The target is a corrinoid adenosyltransferase from Psychrilyobacter, possibly a single domain of it: MLKINYMIEAKGVIDELNCHLGKAAAMAKIDLPEVVEEVIEIQKNNFLVSYSLNNKTKITSKNISFLENKEKKYKEIVGKFDGFILQGGSLLGAEIHIARAVNRRLFRQVTYCSATGIHVDGVIFDYLNKLSNYLFILSKYINHRLGVEEIKVYGEQ

The starting design is a minibinder of 88 residues: MKAKIEQEKDGDNYKVTATVTDDNTGKTHTVTFTVPSNGKDLEFKAIEVDDPQGNDEVAIFAPEPGEDVYSGPAVALIWPDGTLEDLN

Computed backbone of the complex, before any changes:
Amino acid sequence: MLKINYMIEAKGVIDELNCHLGKAAAMAKIDLPEVVEEVIEIQKNNFLVSYSLNNKTKITSKNISFLENKEKKYKEIVGKFDGFILQGGSLLGAEIHIARAVNRRLFRQVTYCSATGIHVDGVIFDYLNKLSNYLFILSKYINHRLGVEEIKVYGEQ
Amino acid sequence: MKAKIEQEKDGDNYKVTATVTDDNTGKTHTVTFTVPSNGKDLEFKAIEVDDPQGNDEVAIFAPEPGEDVYSGPAVALIWPDGTLEDLN
């Protein structure tokens, strides 16, 4: 009987995530060159996640700190946010939201790996969680820099 | 999403009750599922999957008491609407 190989599924989702980030980097070269290098760095880190699923863990607290530092900087620039937004804005911002959604599916696939008895170091879960937060804030930063308003679904009255 | 975990050992099983609150609606859902003990003493813990829009799923892990949460297997995913994915 064939069983789902969640490690293989997770690696496939990492590839899909990096495909979207690669498209985002290509778009950013034109629309917002300043974010190109960090997006490529994240693609490199995601290779380390893929390697870490069946080898020694290569993700460390430094990879998480990289995201935390960028997230903090972007939060200061875009300001406070209340409520929901529709995932979108600029094309680049929308592509980053797609990457964020794929990263959330990746977290679930890695969770499935854990559920089937494959050990996954906690730093991997922490990294993927931080990456989701970072990608959300990055999309807001991109839209802010490109002068594109986001559509609010639930706002303060 | 916030999650509170209650657990009760029932023979060779744990009855796990997760109470999740949807940050966007304020609605609370209670979800109950069963996890075999397999002869172990377990302490179930919830890990929120962060989403700045406040509408994350929650992953439930089953470490032994005092151990790192990720040292135990994931046993459930729970969505803000109370949907349960039992991973046992």
């Amino acid at each position: 009987m064939l069983k789902i190989n969640y490690m293989i599924e997770a690696k496939g989702v990492i590839d899909e995530l990096n495909c979207h980030l690669g498209k985002a980097a290509a778009m950013a070269k034109i629309d917002l060159p300043e974010v190109v290098e960090e997006v490529i760095e994240i693609q490199k880190n995601n290779f380390l996640v893929s390697y870490s699923l069946n080898n020694k863990t290569k993700i460390t607290s430094k990879n998480i700190s990289f995201l935390e530092n960028k997230e903090k900087k972007y939060k200061e620039i875009v300001g406070k946010f209340d409520g929901f937004i529709l995932q979108g804005g600029s094309l680049l911002g929308a592509e980053i939201h797609i990457a964020r959604a794929v990263n959330r599916r990746l977290f679930r696939q890695v969770t499935y790996c854990s559920a089937t008895g494959i050990h996954v170091d906690g730093v991997i879960f922490d990294y993927l969680n931080k990456l989701s937060n970072y990608l959300f804030i990055l999309s807001k930063y991109i839209n802010h820099r490109l002068g594109v308003e986001e559509i609010k679904v639930y706002g303060e009255q | 999403m916030k999650a509170k975990i209650e657990q009760e050992k029932d023979g060779d099983n744990y009855k796990v009750t997760a109470t999740v609150t949807d940050d966007n609606t304020g609605k609370t859902h209670t979800v109950t599922f069963t996890v075999p003990s397999n002869g172990k003493d377990l302490e179930f813990k919830a890990i929120e999957v962060d989403d700045p829009q406040g509408n994350d799923e929650v992953a439930i892990f089953a470490p032994e008491p005092g151990e790192d949460v990720y040292s135990g297997p994931a046993v459930a995913l729970i969505w803000p609407d109370g949907t349960l994915e039992d991973l046992n």

The site is mostly helical. The target's Arg100, Arg104 and Arg108 form a positively charged stretch, with Phe107 alongside. Further along lie Thr111, Tyr112, Ser114 and Ala115, while a neighbouring helical segment presents Gly122, Phe125, Asp126, Asn129, Asn133 and Phe136. A target loop contributes Phe84 and Ile85. Below, mutations are always in the binder, and residues numbered 100 or above always belong to the target.

All structures here are computed, and the effect of each sequence change is inferred from a prediction rather than measured. Each trial mutates the incumbent, the best design so far, and is compared with it.

## Trial 1: positions 74 and 87

As a result of Ala74 to Lys and Leu87 to Ile, predicted affinity decreases sharply. In the incumbent, both residues sit in loops. Ala74 nestles against Thr111 and Ala115 with its backbone hydrogen-bonded to Ser114, and Leu87 rests on Tyr112 and Ala115. The variant cannot be placed reliably on the target, so there are no new contacts to read. A long lysine may not fit where a methyl group did, but the altered branching at 87 could also matter.

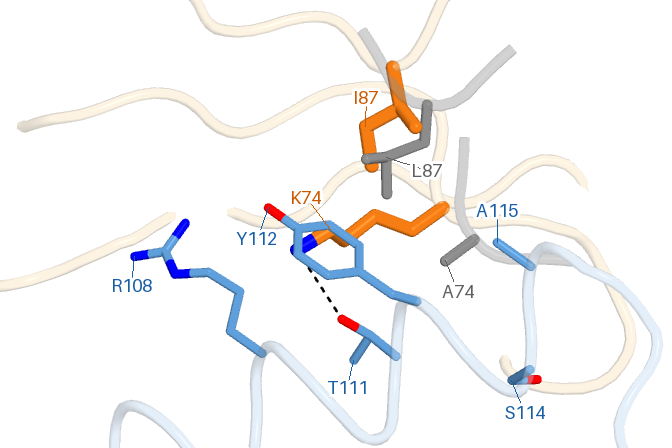
Ala74 to Lys and Leu87 to Ile near Thr111, Tyr112, Ser114 and Ala115, with old side chains gray, new ones orange and target residues blue. The close-ups each come from a single predicted structure, whose polar contacts are dashed; the description keeps to bonds found in a majority of the models.

## Trial 2: positions 57 and 85

Due to Glu57 to Asp and Glu85 to Leu, the modelled interaction is undermined. Glu57, on strand 5, forms salt bridges with Arg104 and Arg108; the shorter aspartate reaches only Arg108. On strand 7, Glu85 lies against Tyr112 and hydrogen-bonds to it, whereas leucine cannot make that bond and only grazes the tyrosine. Each mutation removes a polar interaction, so either could be responsible.

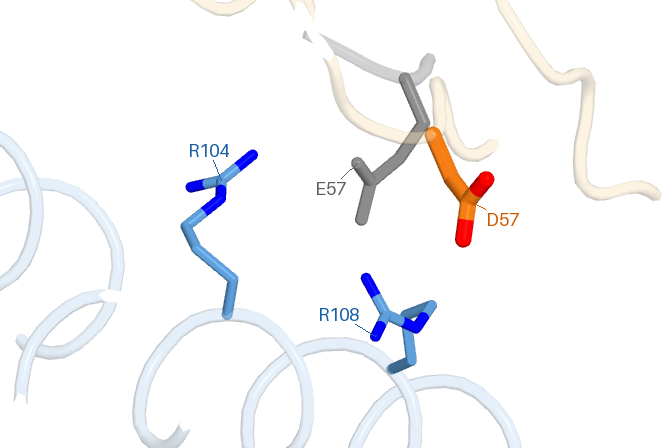
Glu57 to Asp, with the target's Arg104 and Arg108.

## Trial 3: positions 77 and 85

If the binder is given Leu77 to Glu and Glu85 to Gln, it is predicted to bind about as well as before. Leu77, on strand 6, touches Arg108, Thr111 and Tyr112. Glutamate there keeps only Tyr112 but hydrogen-bonds to it, while Gln85 makes no lasting contact. One reading is that the new carboxylate takes over the job of the old one. The starting design remains the incumbent.

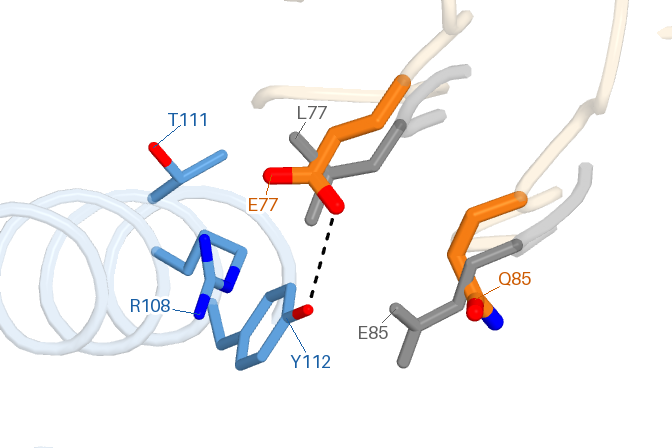
Leu77 to Glu and Glu85 to Gln, with the target's Arg108, Thr111 and Tyr112.

## Trial 4: positions 51 and 87

The variant carrying Asp51 to Asn and Leu87 to Phe is predicted to be the weaker binder. The loop residue Asp51 forms salt bridges with Arg100 and Arg104. Asparagine has nearly the same shape but no charge, and merely leans on Arg104. Phe87 keeps the leucine's partners, Tyr112 and Ala115. The lost charge is the more evident explanation, although the bulkier ring may contribute.

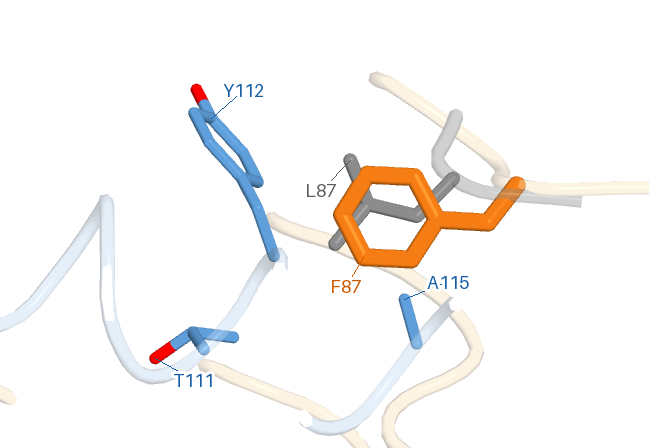
Leu87 to Phe, with the target's Thr111, Tyr112 and Ala115.

## Trial 5: positions 24 and 32

As a result of Asn24 to His and Thr32 to Glu, predicted affinity increases. Loop position 24 touches the target's Phe84 both before and after, and position 32, on strand 3, has no persistent contact in either form. Histidine might meet the aromatic ring better, and the added negative charge might suit an arginine-rich site from a distance, but the contacts do not explain the gain. Both mutations pass into the new incumbent.

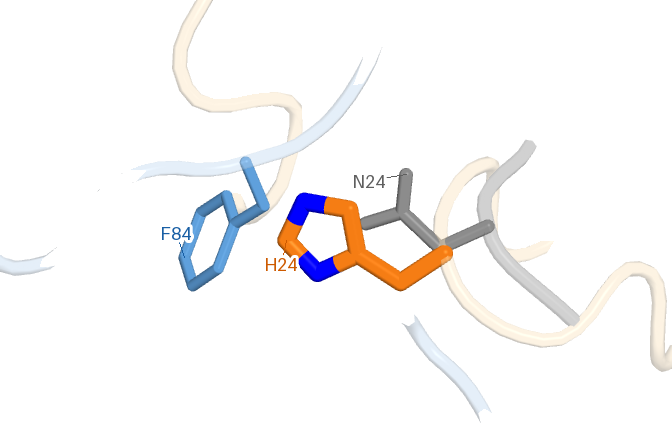
Asn24 to His, with the target's Phe84.

## Trial 6: positions 70 and 85

Due to Tyr70 to Met and Glu85 to Arg, the modelled interaction is severely undermined. Tyr70, in a loop, lies against Gly122 and Phe125 and, in this incumbent, hydrogen-bonds to Asp126. Methionine keeps the packing but has no hydroxyl to offer the aspartate. Arg85 still hydrogen-bonds to Tyr112, yet it reverses a charge near a positive surface. The binder's Asp50 and Asp56 also lose contacts, so the damage may extend beyond the mutated positions.

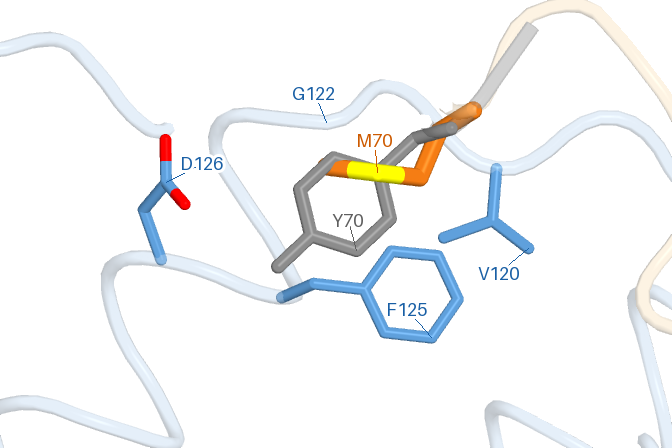
Tyr70 to Met, with the target's Val120, Gly122, Phe125 and Asp126.

## Trial 7: positions 48 and 74

If the binder is given Glu48 to Asp and Ala74 to Ser, it will likely bind no differently. Position 48, on strand 4, hydrogen-bonds to Asn129 through its backbone, which the shorter side chain leaves intact. Ser74 keeps the bond to Ser114 and trades alanine's packing for hydrogen bonds to the backbone of Thr111 and Ala115. Elsewhere, the binder's Val49 and Asp50 gain backbone bonds to Arg104, while Asp51 loses its salt bridges. These changes may cancel, and the incumbent stays.

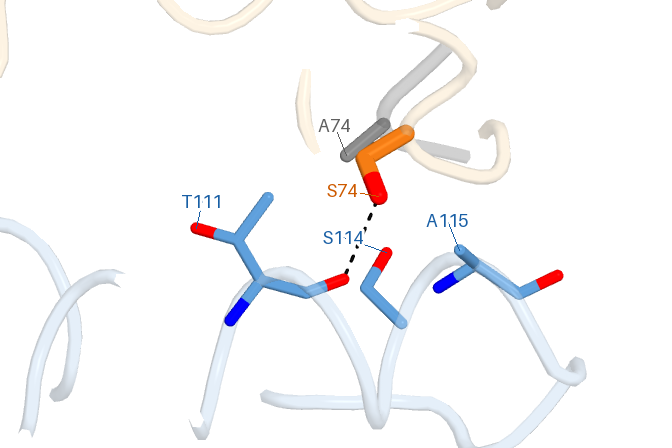
Ala74 to Ser, with the target's Thr111, Ser114 and Ala115.

## Trial 8: positions 51 and 57

Built from the incumbent, the variant with Asp51 to Gln and Glu57 to Arg is predicted to be much the weaker binder. Gln51 gives up the salt bridges to Arg100 and Arg104 and only brushes Asn133. Arg57 replaces attraction to Arg104 and Arg108 with a positive charge close beside them. Lost pairing and added repulsion together offer a straightforward explanation.

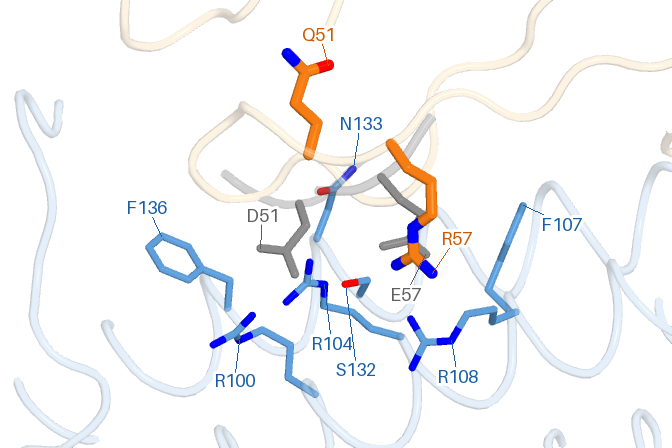
Glu57 to Arg and Asp51 to Gln, with target residues including Arg100, Arg104, Arg108 and Asn133.

## Trial 9: positions 57 and 73

As a result of Glu57 to Trp and Pro73 to Lys, predicted affinity increases. Tryptophan abandons the glutamate's salt bridges and lies against Arg104, Phe107 and Arg108. An arginine is more than a charge: its flat guanidinium group and aliphatic stem can both pair with an aromatic ring. Arg104 also gains hydrogen bonds from the backbone of the binder's Val49 and Asp50.

In its loop, Pro73 just skims Ser114, and lysine extends that faint contact to Ala115 and Gly117. Tryptophan makes the more visible change, but this trial cannot divide the credit. Both mutations are carried into the new incumbent.

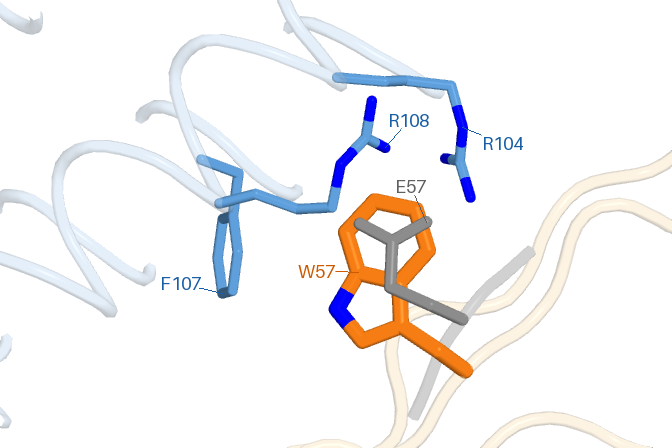
Glu57 to Trp, with the target's Arg104, Phe107 and Arg108.

## Trial 10: positions 55 and 57

Due to Asn55 to Asp and Trp57 to Glu, the modelled interaction is greatly weakened. Loop position 55 exchanges a backbone hydrogen bond to Arg104 for a salt bridge, and Glu57 again pairs with Arg104 and Arg108. However, the ring's packing is gone, as are the backbone bonds from the binder's Val49 and Asp50. Extra charge pairs apparently do not compensate, perhaps because exposed charges are already well satisfied by water.

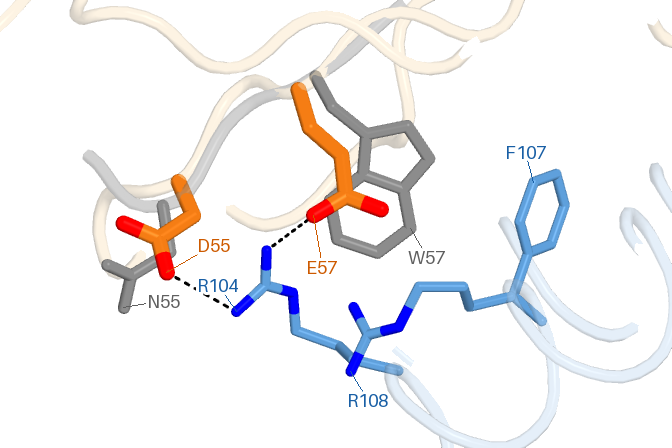
Trp57 to Glu and Asn55 to Asp, with the target's Arg104, Phe107 and Arg108.

## Trial 11: positions 25 and 57

If the binder is given Thr25 to Ser and Trp57 to Glu, it will likely bind the target worse. Loop position 25 has no regular contact with the target as either residue. Glu57 regains its salt bridges but does not reach Phe107. Since the accompanying mutation is conservative and makes no contact, this comes close to a test of position 57 alone, and it points to the value of the ring.

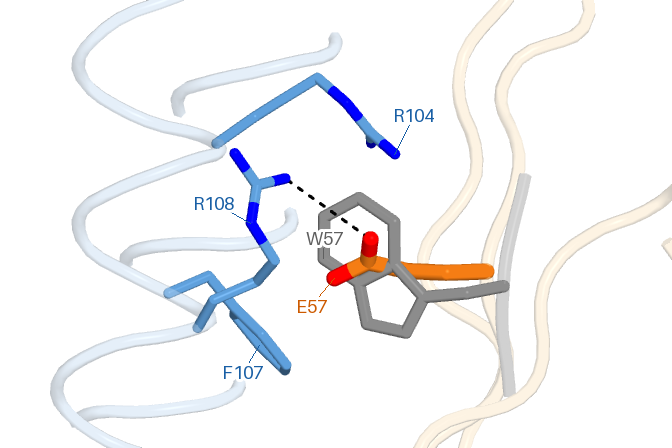
Trp57 to Glu, with the target's Arg104, Phe107 and Arg108.

## Trial 12: positions 55 and 77

The variant with Asn55 to Asp and Leu77 to Ile is expected to bind more weakly than the incumbent. Asp55 keeps the backbone bond to Arg104. Isoleucine, which branches nearer the backbone than leucine, stays on Tyr112 but trades Arg108 for Thr111. The binder also loses the bonds from Val49 and Asp50 to Arg104 and from Tyr70 to Asp126, which suggests a small shift in how it sits.

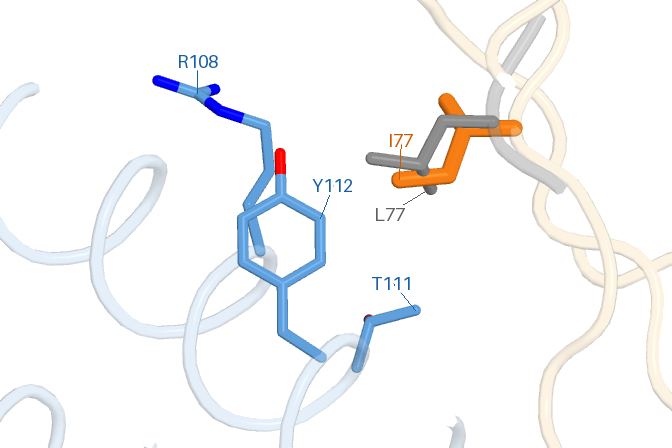
Leu77 to Ile, with the target's Arg108, Thr111 and Tyr112.

## Trial 13: positions 57 and 77

As a result of Trp57 to Glu and Leu77 to Ile, predicted affinity falls steeply. Position 57 again swaps aromatic packing for salt bridges. This time Ile77 touches Thr111 as well as Arg108 and Tyr112, so a lack of contact at 77 is not the explanation. As in the previous trial, the binder's Tyr70 loses its bond to Asp126. The drop exceeds that in trial 11, suggesting that isoleucine carries a cost of its own.

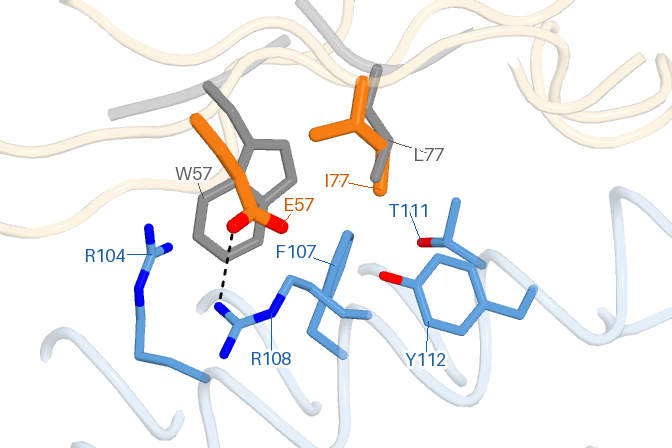
Trp57 to Glu and Leu77 to Ile, with the target's Arg104, Phe107, Arg108, Thr111 and Tyr112.

## Trial 14: positions 15 and 73

Due to Lys15 to Arg and Lys73 to Pro, the predicted interaction is undermined. Position 15, on strand 2, stays clear of the interface. Proline at 73 gives up light contacts with Ala115 and Gly117, and the binder's Val49 and Tyr70 lose hydrogen bonds to the target. Proline may constrain the loop that carries Tyr70 and Ala74. Lys73 therefore probably contributed in trial 9, though it is not isolated here.

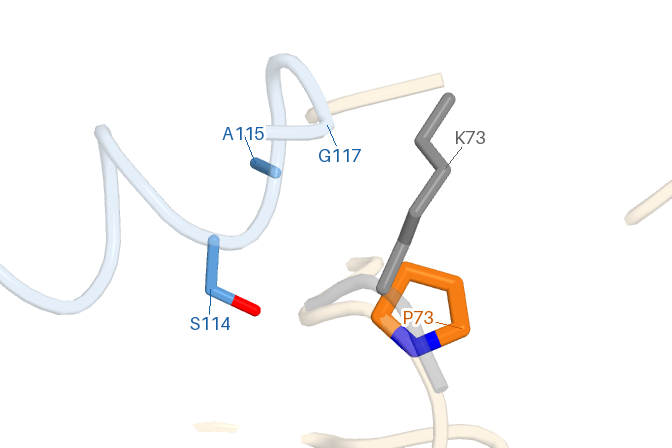
Lys73 to Pro, with the target's Ser114, Ala115 and Gly117.

## Trial 15: positions 57 and 59

If the binder is given Trp57 to Glu and Ala59 to Val, it is expected to bind worse. Ala59, also on strand 5, hardly reaches Thr111, whereas valine meets both Thr111 and Phe107. Valine thus covers some of the surface that the tryptophan vacates, but apparently not enough, even with Glu57's salt bridges restored. Backbone bonds from the binder's Glu48, Val49 and Asp50 are lost too.

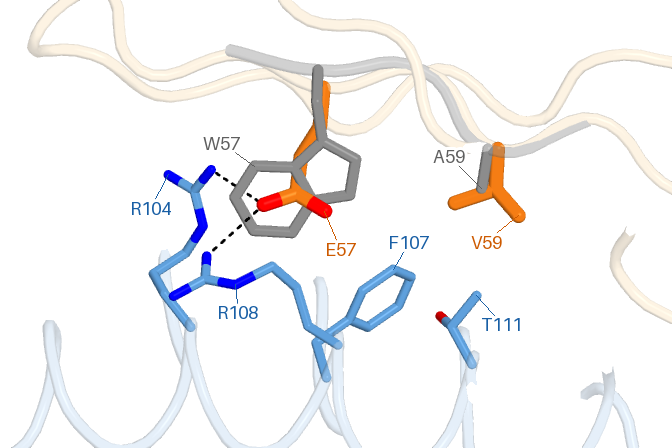
Trp57 to Glu and Ala59 to Val, with the target's Arg104, Phe107, Arg108 and Thr111.

## Trial 16: positions 50 and 87

The variant with Asp50 to Glu and Leu87 to Ala is predicted to be by far the weaker binder. In the incumbent, the loop residue Asp50 bonds to Arg104 through its backbone, and Leu87 covers Tyr112 and Ala115. The variant has no dependable modelled position on the target. Alanine removes most of a hydrophobic side chain, and glutamate could reshape the loop, but neither explanation can be checked against contacts.

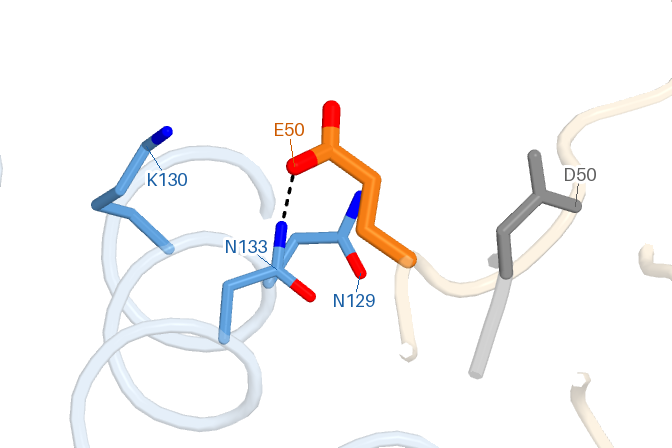
Asp50 to Glu, with the target's Asn129, Lys130 and Asn133.

## Trial 17: positions 55 and 79

With Asn55 to Asp and Trp79 to Tyr, predicted affinity holds. Asp55 keeps its backbone bond to Arg104 and adds a salt bridge. On strand 6, Trp79 lies against Arg108, which the smaller tyrosine scarcely reaches. A gain may offset a loss, or both may be minor. Either way, aspartate at 55 need not be harmful, which shifts suspicion toward its partner mutations in trials 10 and 12. The incumbent is unchanged.

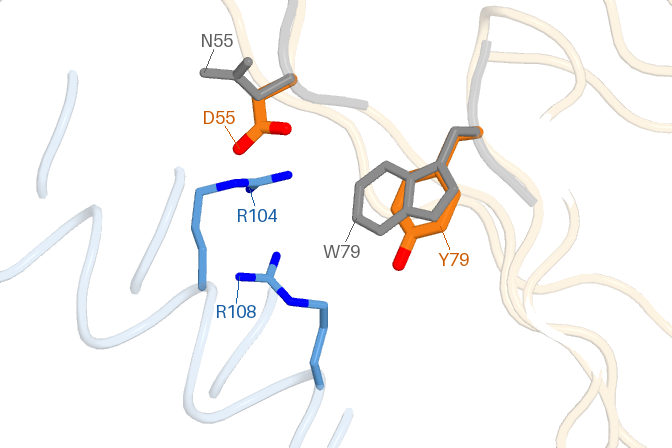
Asn55 to Asp and Trp79 to Tyr, with the target's Arg104 and Arg108.

## Trial 18: positions 49 and 85

Due to Val49 to Met and Glu85 to Leu, the modelled interaction is badly undermined. Val49, on strand 4, touches Phe107 and bonds to Arg104 through its backbone. Methionine spreads across Arg104, Phe107 and Asn129 but loses that bond. Leu85 rests on Tyr112 without the glutamate's hydrogen bond. Broader nonpolar contact seems a poor exchange for these polar interactions, though the blame cannot be divided.

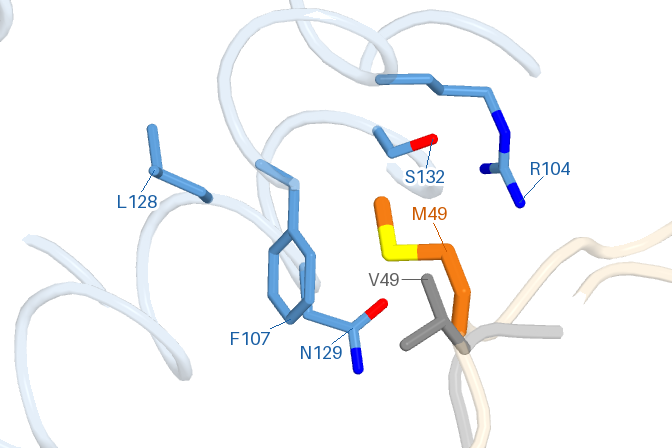
Val49 to Met, with target residues including Arg104, Phe107 and Asn129.

## The resulting design

The best design overall comes from trial 9 and carries Asn24 to His, Thr32 to Glu, Glu57 to Trp and Pro73 to Lys. Its modelled interface is confident, and it is predicted to bind far better than the starting design.

Its sequence is: MKAKIEQEKDGDNYKVTATVTDDHTGKTHTVEFTVPSNGKDLEFKAIEVDDPQGNDWVAIFAPEPGEDVYSGKAVALIWPDGTLEDLN

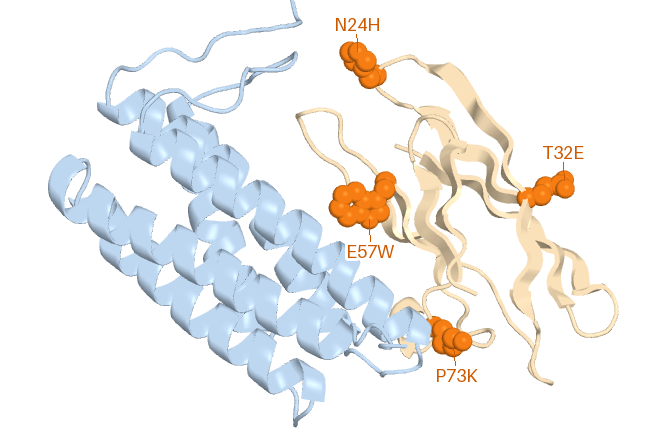
The final complex, with the target pale blue, the binder pale orange and the side chains that differ from the start as orange spheres.

## What the target asks of a binder

The predictions most consistently favor a large aromatic side chain at binder position 57, against Arg104, Phe107 and Arg108. Every variant that restores glutamate there falls behind. Beside it, they favor Asp51 paired with Arg100, and a backbone at Val49, Asp50 and Asn55 that can hydrogen-bond to Arg104.

Around Tyr112 and Ala115, the predictions favor leucines at binder positions 77 and 87, a small residue such as alanine or serine at 74, and a carboxylate that can bond to the tyrosine, as Glu85 does. Tyr70 supplies both a ring for Phe125 and a hydroxyl for Asp126. The binder's Phe61 also meets Phe125, and Pro52 and Gln53 meet Phe136, but these positions are untested. His24, by the target's Phe84, is favored jointly with Glu32, and lysine appears preferable to proline at 73.

Because every trial pairs its mutations, the warnings are inferences. The predictions argue against positive charge facing the arginines, neutral amides at 51, a long side chain at 74, isoleucine at 77, leucine at 85, and changes to the size or branching of Leu87.